Mutations in a minibinder for a pyruvate/ketoisovalerate oxidoreductase domain

The target is a pyruvate/ketoisovalerate oxidoreductase catalytic domain-containing protein from the bacterial candidate phyla.

Target sequence: MNKNFNIVILGVGGQGLMTLLRVLSEAAFANGLDVKTSELHGLSQRGGSVSVYIRFGDKVWSPLAPQGQADLIIALEQQEALNGLYFANKETVFLVNQYETPTLAQSANQAEIEAELRKITEKVNFLPASELCQKQLANEVVSGVYLLGYALNNGYLPLKKETVIEAIKKTMPEKYQDLNIKALSLP

Starting binder sequence: FDLEKILKKAGLTEEDFEEMLEKADEEDDFRVYQYIYEVENSKDPEVKRIFKEQFLEFLRELKKKNQ

Here is the predicted structure of the unmutated complex.
Amino acid sequence: MNKNFNIVILGVGGQGLMTLLRVLSEAAFANGLDVKTSELHGLSQRGGSVSVYIRFGDKVWSPLAPQGQADLIIALEQQEALNGLYFANKETVFLVNQYETPTLAQSANQAEIEAELRKITEKVNFLPASELCQKQLANEVVSGVYLLGYALNNGYLPLKKETVIEAIKKTMPEKYQDLNIKALSLP
Amino acid sequence: FDLEKILKKAGLTEEDFEEMLEKADEEDDFRVYQYIYEVENSKDPEVKRIFKEQFLEFLRELKKKNQ
């Protein structure tokens, strides 16, 4: 039995948590994999934080988001990355968008956030995904899809890019599909 | 989910919201879709409540921007 792949996505509403969950689930399903998901809240000191947990593999018995079991953690804004510590182990890859939600409290600066993550894993990547999406696509809100593209390109996500493109086409409104495919391909 | 109740709390008519959607479309503003989708597709009642509150705040900010 192959080990399942576990993804945690951290953020707040409007950042595309459920959209990314749907794309990843569809892509894994198209590869013949079993998929389970769960939603998490109450892990944040900031209030309003939400996390989604996606597991896929040959057979997934439970949607549970167990402590220390994440292979990949995507933080859609950098303060939210601290909530990923619960799920992380020494092999966990962090992809952290260098973005701060303007209306939410800050507990740490970027260097402090990075230092906390590096206590657990050396595989920490801070990325200016929102800035790059704004500069290149005039649309910073597709930064989550940019992060998926980065994960694919670096082998951090065991899915085929073509399958993820097809999942975007199957799950997103037609008018936004091209924008999101561009974001996926930008890294 | 009850979009009319959220719009009412934001002080928006259906006509106001339709204009917001048209402008968001012109600007390729994917966020309106993301908020609606998240409220509609969250399964956890507390997560759904959090998304509704954040959508309401987004609508209020968008209303101010469009005045």

All structures and effects on binding described here are computed predictions, not measurements.

The first mutant changes the binder's Gln34 to Val and Glu38 to Val. Gln34 rests against target Gly14, while Glu38 touches target Gly13 and Met18 and hydrogen bonds to the backbone of Gly14, Gly16 and Leu17. The calculation strongly disfavors the pair and finds no reliable binding pose, so the starting design remains the running best. Valine cannot accept hydrogen bonds through its side chain, which may leave this glycine-rich target loop without a partner.

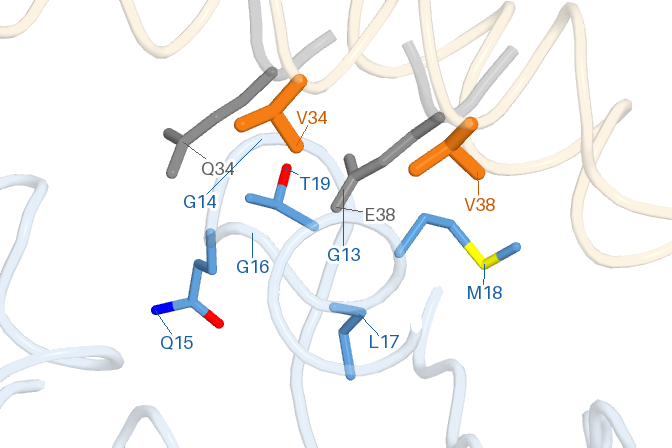
Binder Gln34 to Val and Glu38 to Val, overlaid on the earlier pose near target Gly13 to Thr19, with old side chains gray, new ones orange and target residues blue. Each close-up shows one of several predicted models, with close polar atoms joined by dashes; a bond that most other predictions lack is treated as absent in the text.

The next mutant combines Asp25 to Ser, Gln34 to Asp and Tyr35 to Phe. Asp25 forms a salt bridge with target Lys175, Gln34 touches target Gly14, and Tyr35 covers both Gly13 and Gly14, hydrogen bonding to the Gly13 backbone. Predicted affinity decreases sharply, and no dependable complex emerges. The mutant removes polar partners and puts a charge beside the loop, and these effects cannot be separated.

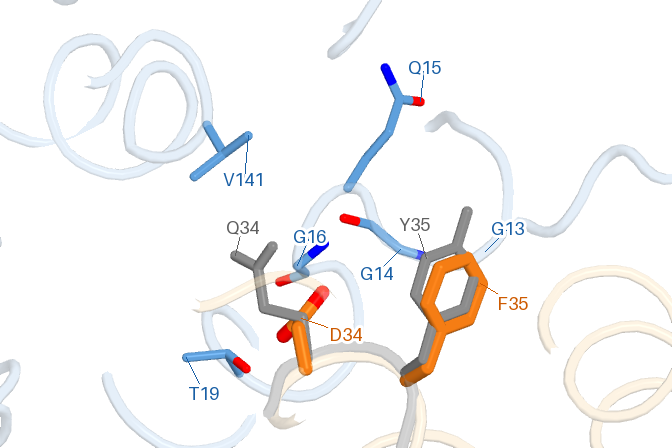
Binder Gln34 to Asp and Tyr35 to Phe, overlaid on the earlier pose near target Gly13, Gly14 and Thr19.

Tyr33 to Met, Glu38 to Ile and Glu46 to Tyr follow. Tyr33 lies against target Pro173 and Tyr176, Glu38 binds the loop backbone, and Glu46 touches target His41. This combination is heavily disfavored by the calculation, which cannot place the binder with confidence. As in the first mutant, the carboxylate at 38 is gone, a plausible common cause.

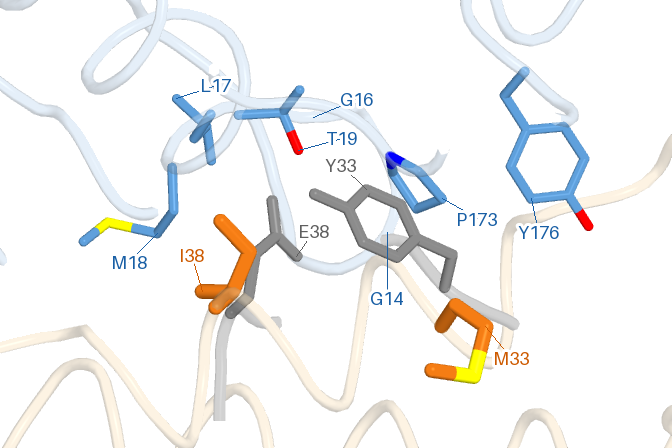
Binder Glu38 to Ile and Tyr33 to Met, overlaid on the earlier pose near target Gly14, Met18, Pro173 and Tyr176.

Glu38 to Asp shortens that loop-binding side chain, and Asn41 to Lys replaces a residue that only grazes target Met18 and Glu39. Predicted affinity increases, and this mutant becomes the running best. Asp38 hydrogen bonds to the backbone of target Gly14 and Met18, and both new residues lie against Met18. Binder Gln34 gains a hydrogen bond to target Thr19, while binder Tyr35 and Tyr37 lose theirs. The shorter acid may seat the helix better, although the lysine could also contribute.

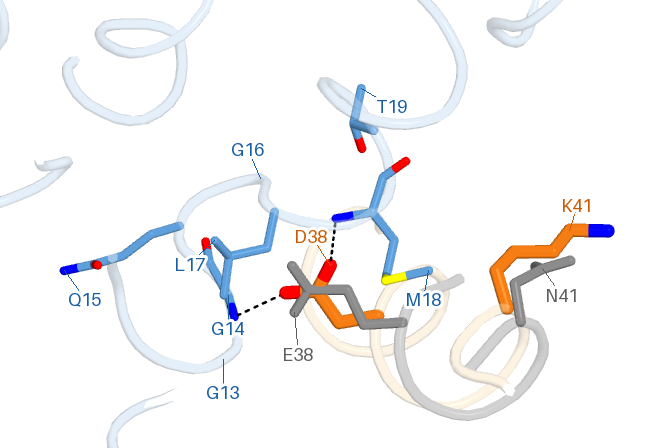
Binder Glu38 to Asp and Asn41 to Lys beside target Gly13 to Thr19.

On this new background come Gln34 to Asn, Lys41 to Trp and Gln54 to His. Gln34 contacts target Gly14 and Thr19, Lys41 touches target Met18, and Gln54 hydrogen bonds to the backbone of target Gly13 and Gly48. Predicted affinity is essentially unchanged, and the running best stands. Asn34 bonds to the target Val141 backbone, Trp41 spreads over target Met18, Thr19 and Arg22, and His54 keeps the bond to Gly13. Positions 34 and 54 may accept these replacements because both remain polar.

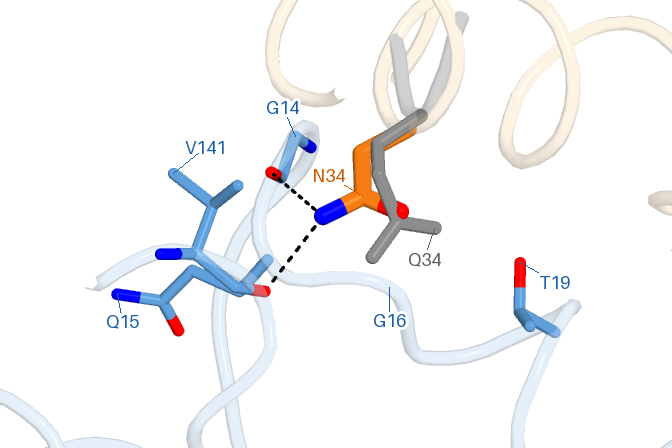
Binder Gln34 to Asn near target Gly14, Gly16, Thr19 and Val141.

Another mutant carries Gln34 to Ile, Tyr35 to Ile and Phe51 to Tyr. Gln34 and Tyr35 lie on the glycine-rich loop, and Phe51 sits among target Gly13, Leu17, Met18 and Val50. The calculation strongly disfavors it and yields no trustworthy pose. Branched side chains may fit poorly against the loop, or the added hydroxyl may be unwelcome in a nonpolar site.

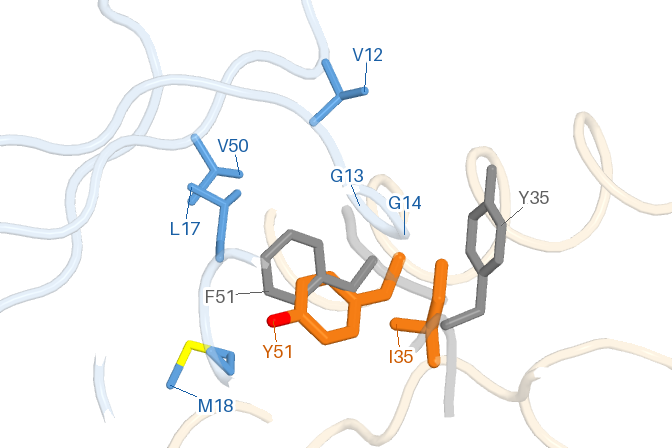
Binder Phe51 to Tyr and Tyr35 to Ile, overlaid on the earlier pose near target Gly13, Leu17, Met18 and Val50.

Glu27 to Gln and Asp29 to Glu are next, together with Tyr35 to Phe. Glu27 has no lasting target contact, Asp29 brushes target Asn139 and Tyr176, and Tyr35 covers target Gly13 and Gly14. Predicted affinity increases greatly, making this the running best.

Gln27 settles against target Asn139, Glu140 and Val141 and hydrogen bonds to the Glu140 backbone. Glu29 takes over the salt bridge to target Lys175 from binder Asp25, and Phe35 still covers the glycines. Binder Arg31 now forms a salt bridge with target Glu140 and a hydrogen bond to the Gly14 backbone. Removing a negative charge near Glu140 probably helps, though no mutation is isolated. The result also suggests that Phe35 alone did not spoil the second mutant.

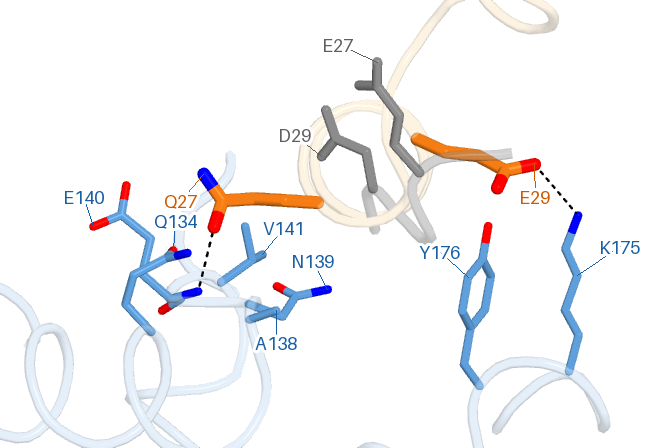
Binder Glu27 to Gln and Asp29 to Glu near target Asn139, Glu140, Val141 and Lys175, with the old binder overlaid on the new pose.

That design next receives Phe35 to Ser, Lys43 to Arg and Ile50 to Tyr. Phe35 covers the target glycines, the Lys43 backbone hydrogen bonds to target Glu39, and Ile50 touches target His41 and Gly48. The mutant is disfavored by the calculation and set aside. Arg43 adds a salt bridge to Glu39 and Tyr50 bonds to the Gly48 backbone, but Ser35 hardly reaches Gly14, and binder Arg31 loses its salt bridge. Losing the flat ring over the glycines may outweigh the additions.

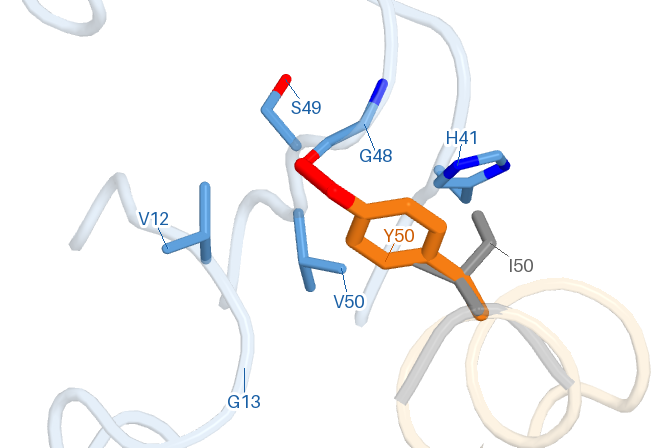
Binder Ile50 to Tyr near target His41, Gly48, Ser49 and Val50.

Ser42 to Ala and Lys43 to Glu alter a binder loop in which both residues hydrogen bond to target Glu39, Lys43 through its backbone. The calculation shows no clear preference, and neither is kept. Ala42 loses its bond, while Glu43 retains the backbone one. The serine hydroxyl appears dispensable, and a backbone contact can survive a charge reversal.

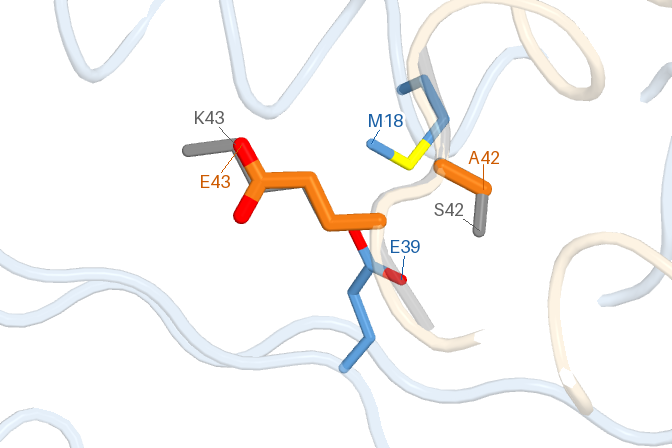
Binder Ser42 to Ala and Lys43 to Glu near target Met18 and Glu39.

Lys41 to Glu and Lys43 to Met replace the lysines that meet target Met18 and Glu39, respectively. Predicted affinity stays about level, leaving the running best in place. Both contacts persist, so neither positive charge seems necessary. This hints that Asp38 mattered more than Lys41 when they arrived together.

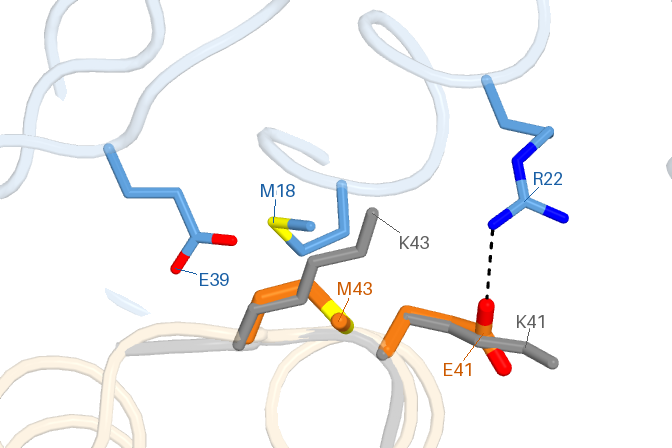
Binder Lys41 to Glu and Lys43 to Met near target Met18, Arg22 and Glu39.

The following mutant joins Arg31 to Ser, Glu46 to Leu and Gln54 to Ile. Arg31 links target Gly14, Glu140 and Val141, Glu46 touches target His41, and Gln54 bonds to the backbone of target Gly13 and Gly48. Predicted affinity decreases steeply, with no credible pose. Serine is probably too short to span the two target loops, and isoleucine cannot replace the hydrogen bonds of Gln54.

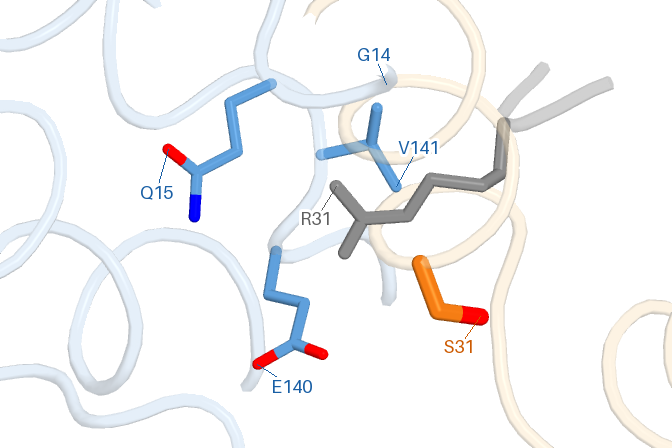
Binder Arg31 to Ser, overlaid on the earlier pose near target Gly14, Glu140 and Val141.

Arg31 to Ile is then paired with Asp38 to Val and Lys41 to Arg. Arg31 and Asp38 both hydrogen bond to the target Gly14 backbone, and Lys41 touches target Met18. The calculation strongly disfavors the set and leaves the pose uncertain. Since position 41 has accepted very different residues, the lost polar groups at 31 and 38 are the likelier causes.

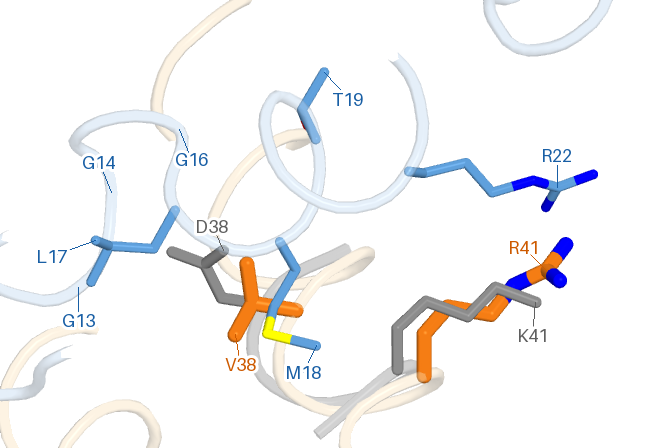
Binder Asp38 to Val and Lys41 to Arg, overlaid on the earlier pose near target Gly14, Met18 and Arg22.

Val47 to Leu and Ile50 to Val change residues that both touch target His41, with Val47 also meeting target Val50 and Ile50 meeting target Gly48. Predicted affinity decreases, and the pair is dropped. Leu47 additionally reaches target Glu39, but the new valine loses His41, and binder Asp44 lets go of Glu39. The fit here may be sensitive to small shifts in bulk.

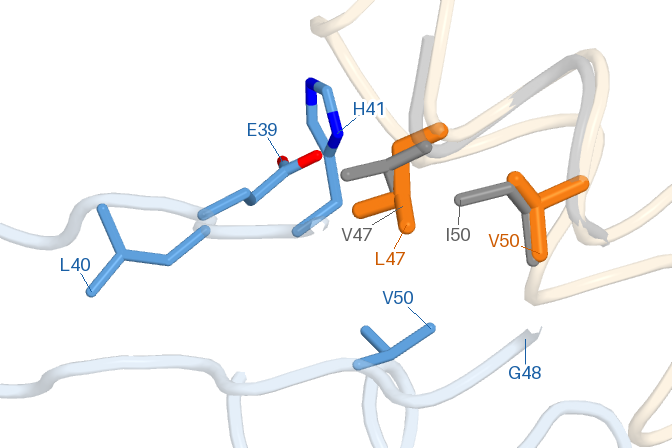
Binder Val47 to Leu and Ile50 to Val near target Glu39, His41, Gly48 and Val50.

Next are Asp44 to Glu, Ile50 to Met and Phe51 to Gln. Asp44 contacts target Glu39, Ile50 touches target His41 and Gly48, and Phe51 occupies the nonpolar site by target Leu17, Met18 and Val50. The mutant is strongly disfavored by the calculation. Met50 keeps its neighbors, but Glu44 loses a backbone hydrogen bond, Gln51 makes only glancing contact, and binder Arg31 and Gln34 leave target Gly14. A poorly filled nonpolar site may loosen the wider interface.

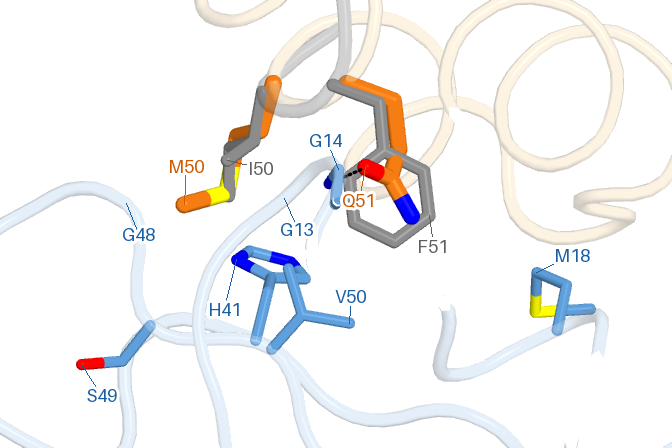
Binder Phe51 to Gln and Ile50 to Met near target Gly13, Met18, His41 and Val50.

A further mutant has Glu29 to Pro, Gln34 to Ile and Glu57 to Pro. Glu29 pairs with target Lys175, Gln34 contacts target Gly14 and Thr19, and Glu57 has no persistent target partner. Predicted affinity decreases drastically, and no reliable complex forms in the model. Both prolines fall in binder helices and may distort them, obscuring any effect of Ile34.

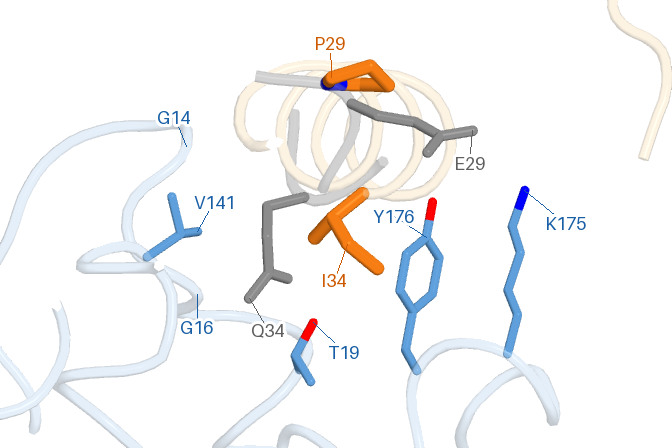
Binder Gln34 to Ile and Glu29 to Pro, overlaid on the earlier pose near target Gly14, Thr19 and Lys175.

Met20 to Leu, Tyr37 to Val and Ser42 to Ala come together. Met20 makes no regular target contact, Tyr37 lies across target Met18, Thr19 and Arg22, and Ser42 bonds to target Glu39. The calculation is roughly indifferent, and the running best is retained. Val37 keeps only Met18, while binder Lys41 now touches Arg22, perhaps compensating for the missing ring.

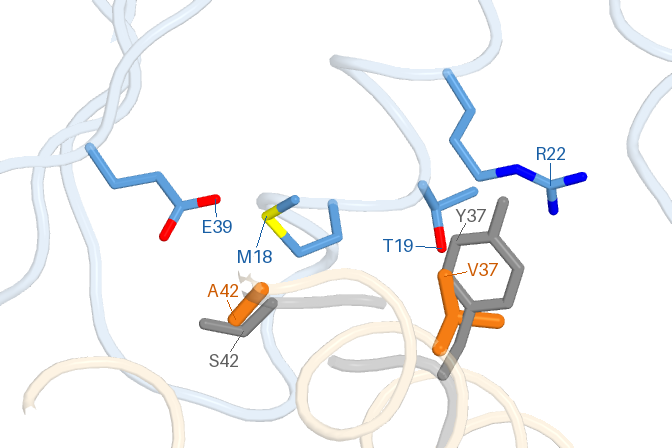
Binder Tyr37 to Val and Ser42 to Ala near target Met18, Thr19, Arg22 and Glu39.

Gln27 to Met and Phe30 to Met replace residues that contact target Asn139 to Val141 and target Val141, Val142 and Tyr176, respectively. Predicted affinity hardly moves, and neither is adopted. Met30 preserves the contacts of the ring, while Met27 touches target Gln134, Asn139 and Val141 without the hydrogen bond to Glu140. Uncharged packing appears sufficient at both positions.

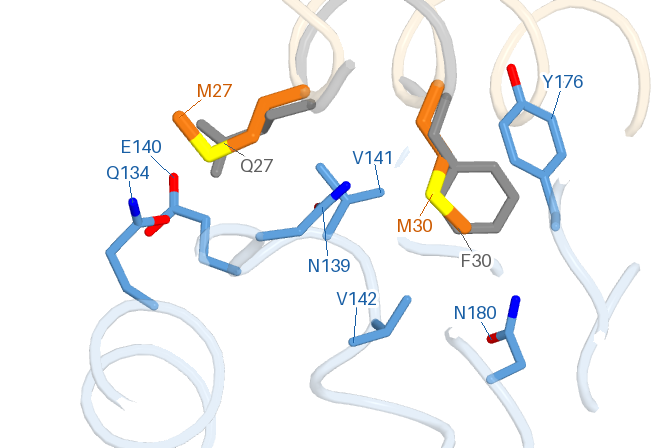
Binder Phe30 to Met and Gln27 to Met near target Asn139, Val141, Val142 and Tyr176.

Gln27 to Glu restores the original acid, alongside Val47 to Ala and Phe51 to Leu. Gln27 bonds to the target Glu140 backbone, Val47 touches target His41 and Val50, and Phe51 fills the site by target Leu17 and Met18. The calculation disfavors this mutant by a wide margin. Glu27 sits near the like charge of Glu140, Ala47 scarcely reaches the target, and Leu51 retains only target Val50. Repulsion and lost packing probably both contribute.

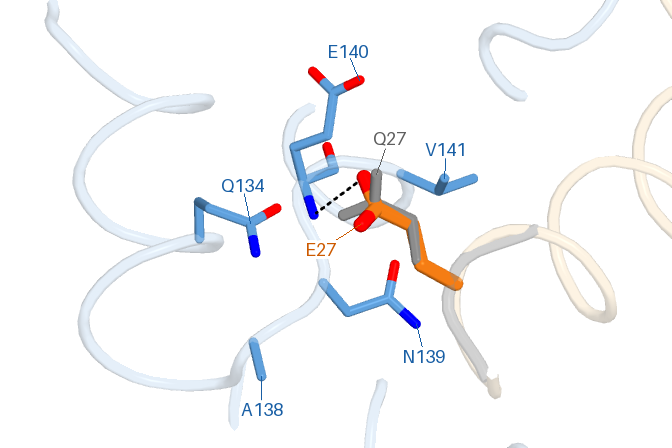
Binder Gln27 to Glu near target Asn139, Glu140 and Val141.

The best design overall carries Glu27 to Gln, Asp29 to Glu, Tyr35 to Phe, Glu38 to Asp and Asn41 to Lys. Its modelled interface is confident, and its predicted affinity is far above that of the starting design.

Final binder sequence: FDLEKILKKAGLTEEDFEEMLEKADEQDEFRVYQFIYDVEKSKDPEVKRIFKEQFLEFLRELKKKNQ

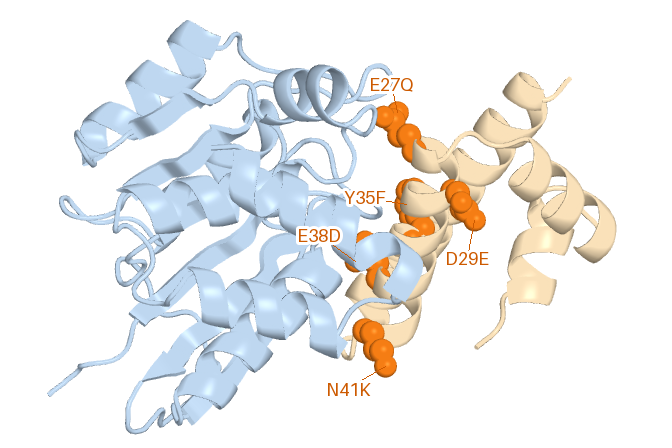
The final complex, with the target pale blue, the binder pale orange and side chains that differ from the start as orange spheres.

Although these mutations were tested only in groups, the predictions favor a consistent pattern. The target's glycine-rich loop is best met by an acid at binder position 38, an aromatic ring at 35, a neutral amide at 34 and a hydrogen-bonding residue at 54. Arg31 links that loop to target Glu140. Phe51 fills the nonpolar site by target Leu17, Met18 and Val50, supported by binder Val47 and Ile50.

Elsewhere, the predictions favor an uncharged residue at binder position 27 beside target Glu140, an acid at 29 facing target Lys175, and a sizable nonpolar side chain at 30 against target Val141 and Tyr176. Binder positions 37 and 41 to 43 allow more freedom. The changes to avoid are branched nonpolar residues at 31, 34, 35 or 38, smaller or more polar replacements for Phe51, a negative charge at 27, and prolines within the helices.